# Designing an antibody around a ferredoxin tyrosine

A tyrosine on a helix, with acidic residues to either side in the sequence, is the landmark of this site on a ferredoxin from Oceanidesulfovibrio. The binder is an antibody Fv. All structures and outcomes here are model predictions, and none has been checked by experiment.

Target: MSKKRVSFSPGGCKMCEACVSLAPECFEIDQDTGMLMQKIEYVDEDLARELCAYCPEDCIEMEDVVEE

Starting antibody: VH: QVQLVETGGGLVQPGGSLRLSCEASEITFSEYVMTWVRQAPGKGLEWVSLISPDGWTLLSDSLKGRFTVSRDNSKNTMNLEMNSLRAGDTAVYYCARGLGDRFSAFDVWGQGTTVTVSS VL: AIQLTQSPSSLSASVGDRVTITCQATHDKVYILNWYQQKPGKAPKLLIYDISTLHTGVPSRFSGSGFGTTFTFTISSLQPEDIATYFCHQVYNRRNIFGPGTKVEIK

The two are predicted to dock like this:
């Protein structure tokens, strides 16, 4: 299964919580600040594609993982 | 085998309301994303809404404020509450289940229930 | 507005013919692209997901490919049971969008 690197840019995030619902292992709401936090950046390609597709503000991007 | 059955369709006047239900035969219903998709007579498929296993919901932009999706995992049901109905809402309404844990592909579909909005 | 187009809107072909349907997106990056088959009076059936992956039980004569904004669905050898309307489907900006459909008939 191909892994992809997912990056999160919080500046545009509207807190729709799609990413938490899709990938609770990768994203969570910080209980102290109420802000979205990324926990894990390497995910299977199919999940990465869904995260990008469901983010309304393009806050999530995916890229290939190159081992060098 | 997994089956989905939609109920609650019927004839309603413009401005009226209906509640559609989708009942699943499989005990693992609570693990799946569920979706509503409609098809007007002679037309293509139009996505209506989806709901995640934990209750996160998403509706088509044009239907926000009029439709609400919900689920009751203890009863293996998903519901669509439709208000302020218009002639353009006339369609066959299908419920469908996400493929595995996916939000983006739907592999099990019901047979649909027909909603007709007419004076 | 975010849309999918499909070409052709309808086609008629002989049994054994190669059939090709094109789905075109109006925006640049397409992460999710699927294909469904719908026979008259029936619910849609998932054939292909993630551009090119055949769903379980789908005959190998069906295939999908594409990149960028243009995606192709192919039936390598049309069979009588393939009479249906075919829809592409994408998810973009949290909207599920279906193409308008391509009706396939046998001559």
């Amino acid at each position: 299964m191909s892994k992809k690197r997912v990056s999160f840019s919080p500046g545009g995030c509207k807190m729709c919580e799609a990413c938490v619902s899709l990938a609770p292992e990768c994203f969570e709401i910080d209980q102290d600040t109420g802000m979205l936090m990324q926990k894990i950046e390497y995910v299977d390609e199919d999940l990465a594609r869904e995260l990008c597709a469901y983010c309304p503000e393009d806050c999530i991007e995916m890229e290939d993982v190159v081992e060098e | 085998q997994v089956q989905l059955v939609e109920t609650g369709g019927g004839l309603v006047q413009p401005g009226g309301s209906l509640r559609l239900s989708c009942e699943a035969s499989e005990i693992t219903f609570s693990e799946y994303v569920m979706t509503w998709v409609r098809q007007a007579p002679g037309k293509g498929l139009e996505w209506v809404s989806l709901i995640s296993p934990d209750g996160w919901t998403l509706l088509s932009d044009s239907l926000k404020g009029r439709f609400t999706v919900s689920r009751d995992n203890s009863k293996n049901t998903m519901n669509l509450e439709m208000n302020s109905l218009r002639a353009g809402d006339t369609a066959v309404y299908y419920c469908a289940r996400g493929l595995g844990d996916r939000f983006s592909a739907f592999d099990v579909w019901g047979q649909g229930t027909t909603v007709t909005v007419s004076s | 507005a975010i849309q999918l187009t499909q070409s052709p809107s309808s086609l008629s072909a002989s049994v054994g013919d190669r059939v090709t349907i094109t789905c075109q997106a109006t925006h640049d990056k397409v992460y999710i692209l699927n294909w469904y088959q719908q026979k008259p009076g029936k619910a849609p059936k998932l054939l292909i997901y993630d551009i090119s992956t055949l769903h379980t039980g789908v005959p190998s004569r069906f295939s999908g490919s594409g990149f960028g904004t243009t995606f192709t669905f192919t039936i390598s050898s049309l069979q009588p049971e393939d009479i249906a309307t075919y829809f592409c489907h994408q998810v973009y900006n949290r909207r599920n969008i279906f193409g308008p459909g391509t009706k396939v008939e046998i001559k």

Antibody residues are marked HC (heavy chain) or LC (light chain) and numbered sequentially along each chain. Unmarked residues belong to the target.

That tyrosine, Tyr54, is surrounded by HC Leu50, HC Leu58, HC Phe103, LC Val91 and LC Arg94, and hydrogen-bonds to LC Asn96. CDR-H2 meets Ser21, CDR-H3 meets Asp46 and Glu50, and CDR-L3 runs past Ala53 and Pro56.

Each variant is compared with the reference, the best design so far. Its mutations carry forward only if it becomes the new reference.

## HC F103S/LC R94V

HC F103S/LC R94V ranks worse than the starting design. In the reference, HC Phe103 rests against Leu22 and Tyr54, while LC Arg94 lies along Tyr54 and Pro56. The variant cannot be placed reliably, but both replacements are smaller and may leave Tyr54 poorly covered.

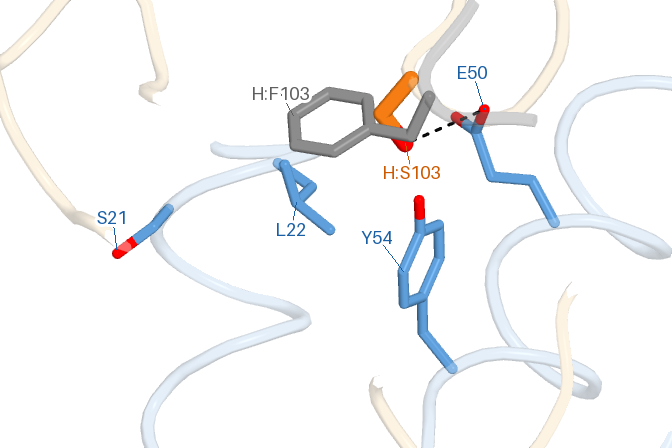
HC F103S, with the old side chain in gray, the new one in orange, and target Ser21, Leu22, Glu50 and Tyr54 in blue. Here and below, any dashes link polar atoms that lie close in one sampled model; some don't hold up in repeat predictions, and the text doesn't count them.

## HC L50I/LC D50N

HC L50I/LC D50N leaves the ranking about level. Isoleucine keeps the leucine's contact with Tyr54. In CDR-L2, LC Asp50 only grazes the like-charged Asp46, whereas neutral asparagine hydrogen-bonds to Asp46 and Arg49. However, HC Ser52 and HC Asp54 lose their hydrogen bonds to Ser21, perhaps cancelling the gain.

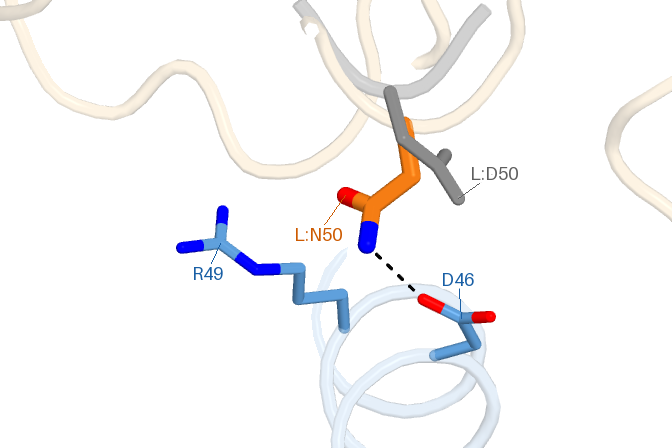
LC D50N beside Asp46 and Arg49.

## HC D101R/LC N93R

HC D101R/LC N93R is predicted to improve binding and becomes the reference. LC Arg93 keeps the asparagine's backbone hydrogen bond to Ala53 and contact with Pro56, and adds a salt bridge to Asp58. HC residue 101 merely brushes Glu50 before and after. Both mutations add positive charge near acidic residues, so either could contribute.

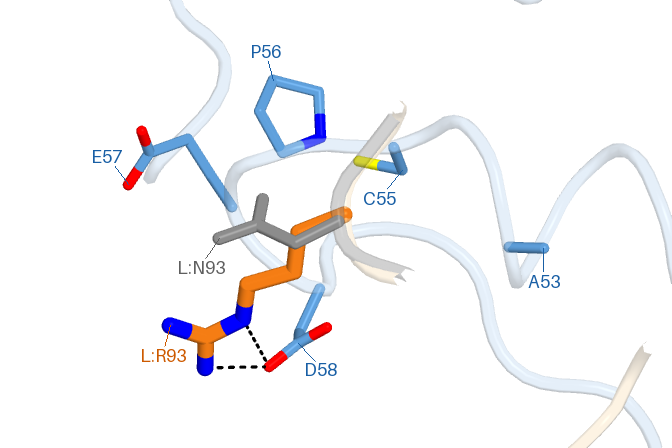
LC N93R with Ala53, Pro56, Glu57 and Asp58.

## HC W56Y/LC V91F

HC W56Y/LC V91F ranks far worse, with no dependable pose. HC Trp56 normally covers Ala18 and Ser21 and hydrogen-bonds to the Cys16 backbone, a geometry tyrosine may not reproduce. LC Val91 fits against Ala53 and Tyr54, where phenylalanine could be too bulky.

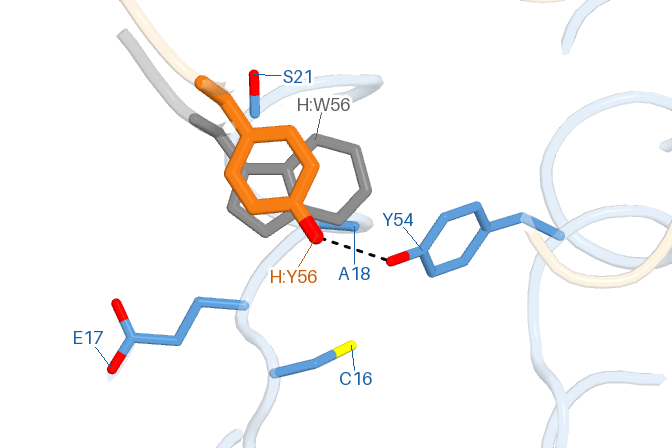
HC W56Y near Cys16, Ala18 and Ser21.

## LC K29R/Y92V

LC K29R/Y92V makes little difference to predicted binding. In CDR-L1, the lysine has no stable target contact, while arginine reaches Asp58 and forms a salt bridge with Glu61. LC residue 92 skims Ala53 either way. An added salt bridge does not guarantee a better rank.

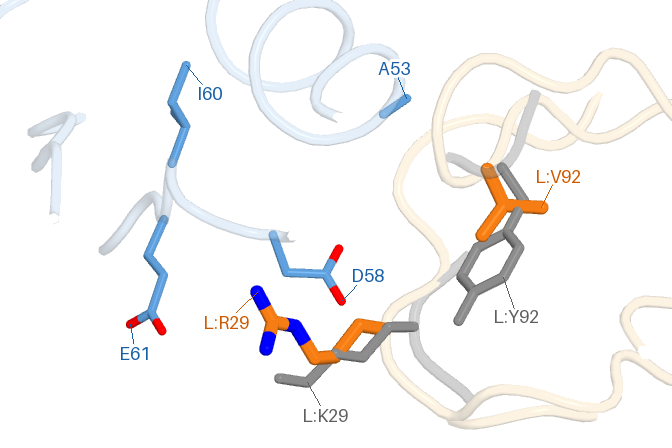
LC K29R/Y92V with Ala53, Asp58 and Glu61.

## HC F103I/LC Y31G/I32L

HC F103I/LC Y31G/I32L is predicted to bind much more weakly, and its placement is uncertain. It removes the HC Phe103 ring from beside Tyr54 and the LC Tyr31 ring from Arg49, Cys52, Ala53 and Met62. It also reshapes LC Ile32, which touches Arg49 and Glu50. Lost aromatic surface is a plausible cause.

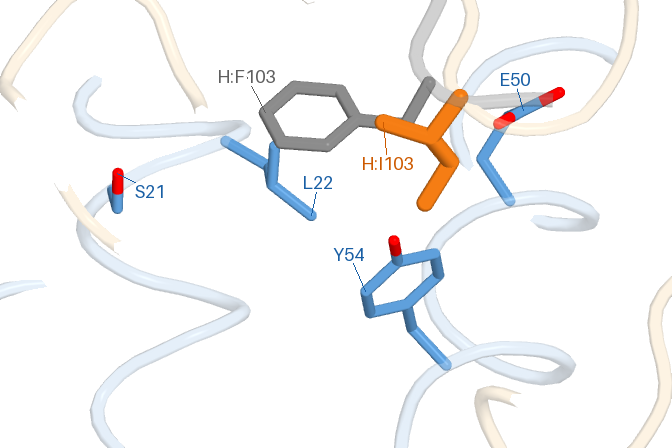
HC F103I among Ser21, Leu22, Glu50 and Tyr54.

## HC R102S/LC R93N

HC R102S/LC R93N is predicted to impair binding. HC Arg102 gives up its salt bridge to Asp46, leaving serine with a hydrogen bond to Glu50. LC Asn93 still holds Ala53 and Pro56 but loses the bridge to Asp58. Shedding these charge pairs together probably explains the decline.

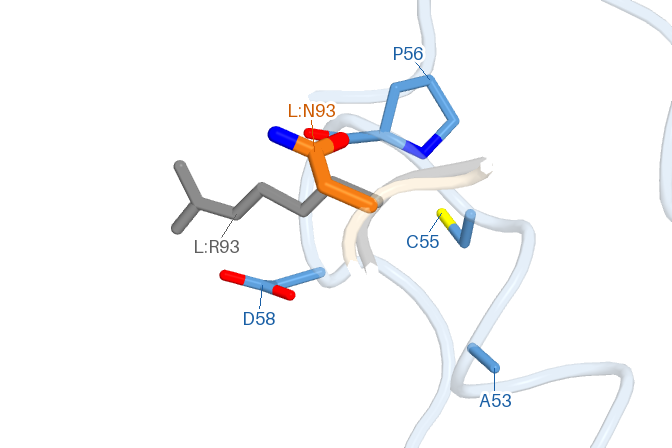
LC R93N beside Ala53, Pro56 and Asp58.

## HC R102N/LC V91L

With HC R102N/LC V91L, the design ranks far worse and finds no convincing pose. Asparagine lacks the charge that pairs HC Arg102 with Asp46. Leucine, like phenylalanine earlier, may crowd Ala53 and Tyr54 at LC position 91, though neither is tested alone.

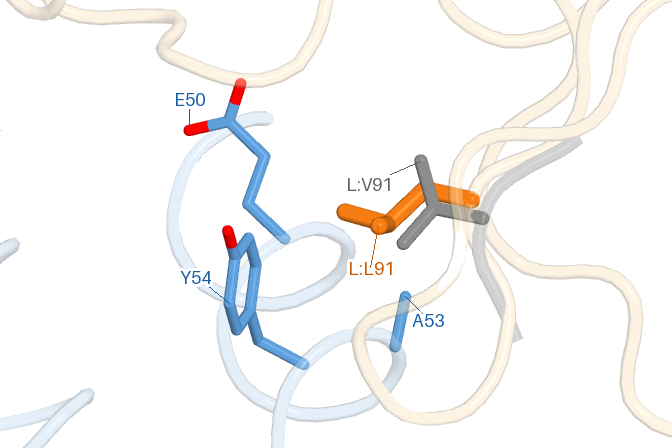
LC V91L with Glu50, Ala53 and Tyr54.

## HC D54T/F103N/LC R93W

HC D54T/F103N/LC R93W is predicted to impair binding severely. The mutations replace a hydrogen-bond partner of Ser21, a ring against Tyr54 and the charge facing Asp58. Without a trustworthy pose, and with so much altered, no single cause stands out.

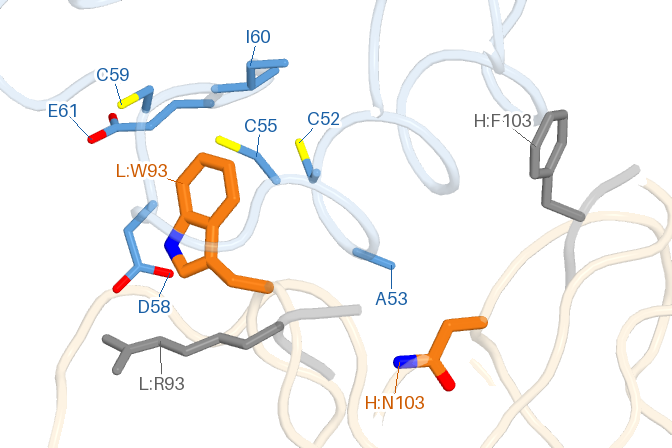
LC R93W and HC F103N, with target residues including Ala53, Asp58 and Glu61.

## HC S104V/LC V30Y

HC S104V/LC V30Y ranks far worse. HC Ser104 hydrogen-bonds to Glu50 through both backbone and side chain, whereas valine has no hydroxyl and hardly reaches it. The neighboring HC Arg102 also loses Asp46. LC residue 30 goes from grazing Arg49 to no stable contact. The disturbed CDR-H3 network seems the likelier cause.

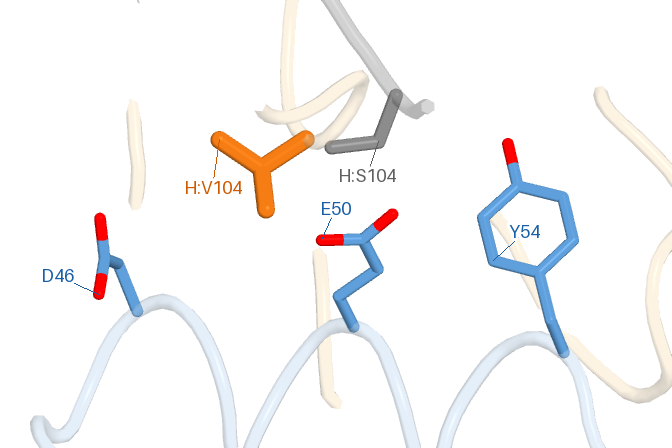
HC S104V near Asp46, Glu50 and Tyr54.

## LC K29R/I32V/R94N

LC K29R/I32V/R94N is predicted to bind more tightly and becomes the reference. LC Arg29 now only brushes Asp58 and Glu61, and LC Val32 keeps Arg49 but lets go of Glu50. LC Asn94 preserves the arginine's backbone bond to Ala53 and its contacts with Tyr54 and Pro56. These contacts do not explain the gain.

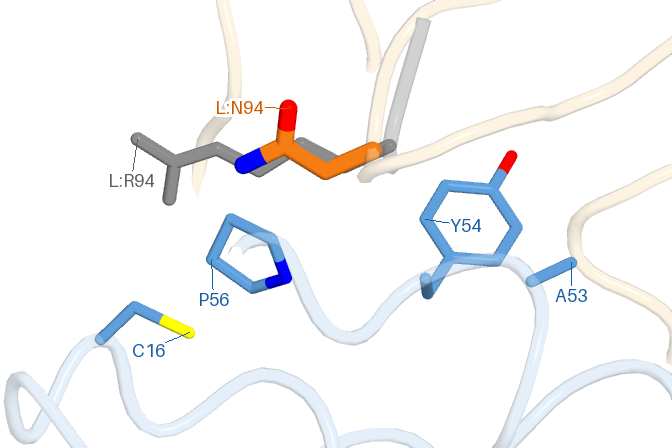
LC R94N with Cys16, Ala53, Tyr54 and Pro56.

## HC R102S/LC N94Y

HC R102S/LC N94Y ranks far worse. Serine again trades the Asp46 salt bridge for a hydrogen bond to Glu50. HC Arg101 picks up Glu25 and the Leu22 backbone, suggesting a shift in CDR-H3. LC Tyr94 keeps the asparagine's contacts, so any cost of its bulk is not apparent from them.

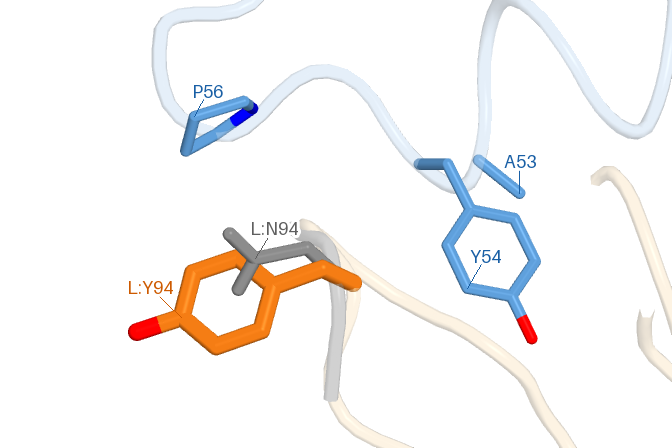
LC N94Y against Ala53, Tyr54 and Pro56.

## HC L50M/LC R29I/N94T

For HC L50M/LC R29I/N94T, predicted binding is much weaker and the pose unresolved. HC Leu50 and LC Asn94 both border Tyr54, and flexible methionine or branched threonine may fit there less well. LC R29I also removes a positive charge near Asp58 and Glu61.

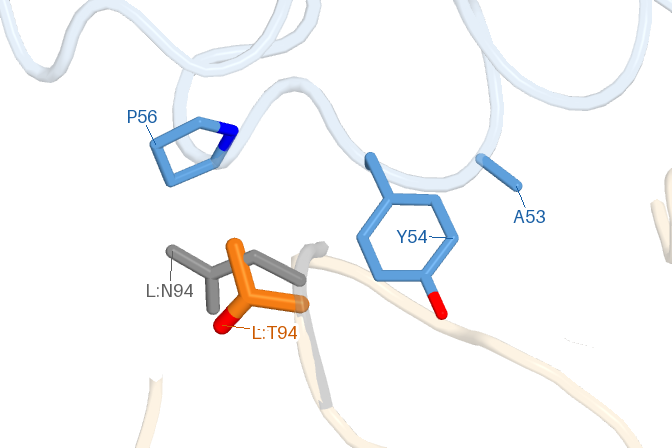
LC N94T beside Ala53, Tyr54 and Pro56.

## HC S104K/LC R93K/N94I

HC S104K/LC R93K/N94I ranks far worse. HC Lys104 swaps the serine's hydrogen bonds to Glu50 for a salt bridge, LC Lys93 retains the bridge to Asp58, and LC Ile94 exchanges Pro56 for Ala18. Meanwhile, HC Leu50 and HC Leu58 both lose Tyr54. Favorable charges apparently cannot offset the disrupted fit.

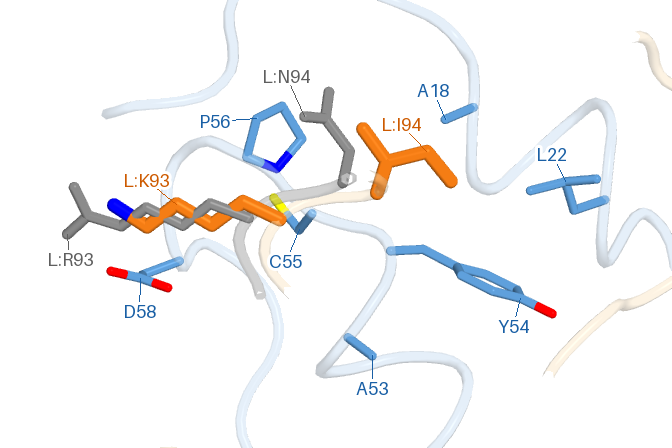
LC R93K/N94I with Ala18, Tyr54, Pro56 and Asp58.

## HC G100E/LC R93N/N94G

HC G100E/LC R93N/N94G ranks about the same as the reference. HC residue 100 makes no lasting contact in either form. LC Gly94 loses Tyr54 and Pro56 but keeps the backbone bond to Ala53. This time LC Asn93 hydrogen-bonds to Asp58 and the Cys55 backbone, perhaps because the adjacent glycine frees the loop, and that may compensate for the lost salt bridge.

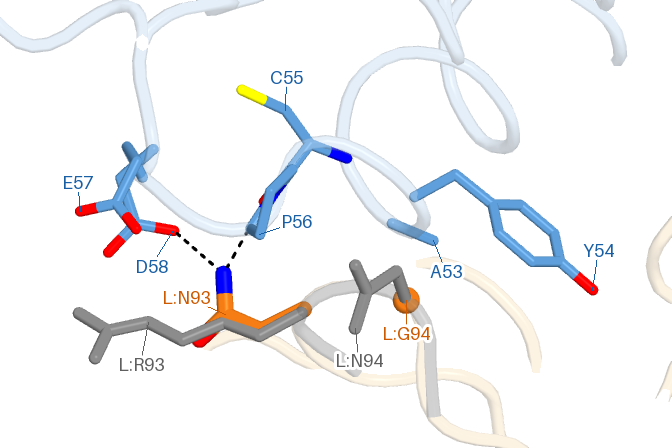
LC R93N/N94G near Ala53, Cys55, Pro56 and Asp58.

## HC L50S/LC Y31T

HC L50S/LC Y31T is predicted to weaken binding sharply, leaving no reliable pose. Serine offers Tyr54 little of the leucine's nonpolar surface, and threonine is probably too short to span Arg49, Cys52, Ala53 and Met62 as LC Tyr31 does.

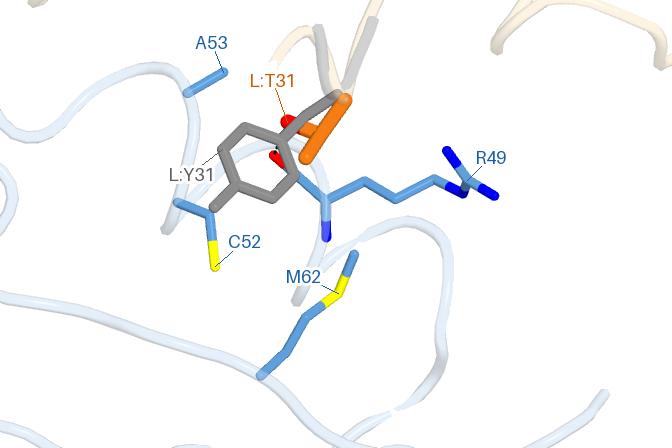
LC Y31T facing Arg49, Cys52, Ala53 and Met62.

## HC L50M/LC Y31T/N94S

HC L50M/LC Y31T/N94S also ranks far worse and cannot be positioned with confidence. Keeping HC position 50 nonpolar does not rescue a design that lacks the LC Tyr31 ring. However, methionine and LC Ser94 both alter the surroundings of Tyr54, so the blame cannot be divided.

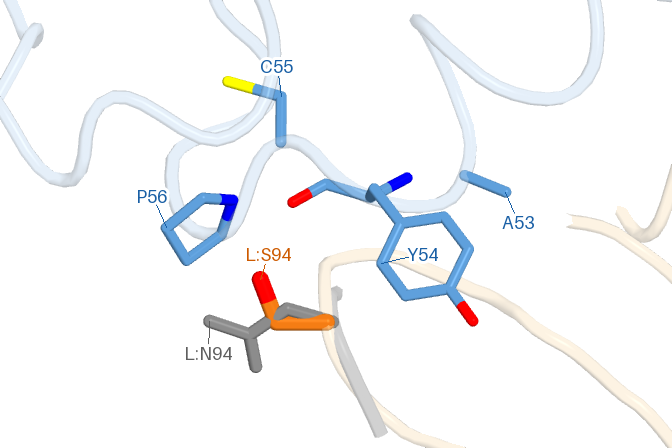
LC N94S, laid onto the earlier design's pose, with Ala53, Tyr54 and Pro56.

## LC L33F/R95K

LC L33F/R95K is predicted to improve binding and becomes the reference. Neither position touches the target steadily, before or after, although LC Arg93 now lies closer against Asp58. The mutations may adjust CDR-L1 and CDR-L3 indirectly, but the contacts give no firm explanation.

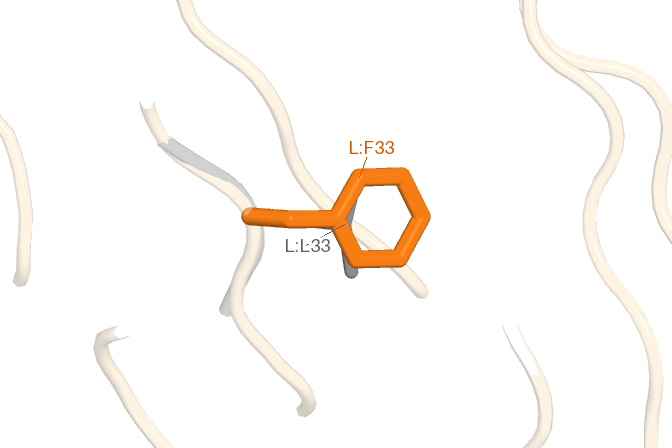
LC L33F, with no target residue close enough to draw.

## The resulting antibody

The best design carries HC D101R and LC K29R/I32V/L33F/N93R/R94N/R95K. It ranks far better than the start, and its predicted interface is moderately confident.

Final antibody: VH: QVQLVETGGGLVQPGGSLRLSCEASEITFSEYVMTWVRQAPGKGLEWVSLISPDGWTLLSDSLKGRFTVSRDNSKNTMNLEMNSLRAGDTAVYYCARGLGRRFSAFDVWGQGTTVTVSS VL: AIQLTQSPSSLSASVGDRVTITCQATHDRVYVFNWYQQKPGKAPKLLIYDISTLHTGVPSRFSGSGFGTTFTFTISSLQPEDIATYFCHQVYRNKNIFGPGTKVEIK

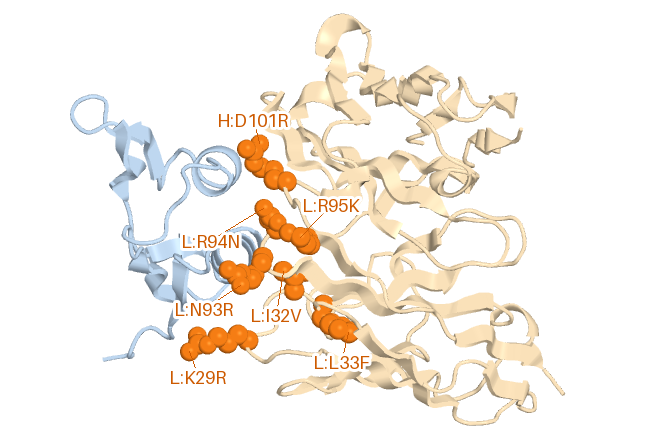
The final complex, with the target in pale blue, the antibody in pale orange, and side chains that differ from the start as orange spheres.

## What this target wants

Because mutations always come in groups, these preferences are inferences. The predictions favor a snug enclosure for Tyr54: an aromatic ring at HC 103, leucine or isoleucine at HC 50, and a small valine at LC 91, supported by HC Leu58 and LC Asn96. They also favor keeping the broad rings of HC Trp56, over Ala18 and Ser21, and LC Tyr31, from Arg49 to Met62.

The acidic residues appear to want well-placed partners: HC Arg102 for Asp46, the small hydroxyl of HC Ser104 for Glu50, and LC Arg93 for Asp58. Asparagine can serve at LC 93 in a variant with glycine next door. The backbones of LC 93 and 94 hold Ala53, and the best design has asparagine at LC 94.

The predictions argue against stripping the aromatic rings, enlarging LC Val91 or HC Ser104, and adding a salt bridge at the expense of the fit around Tyr54.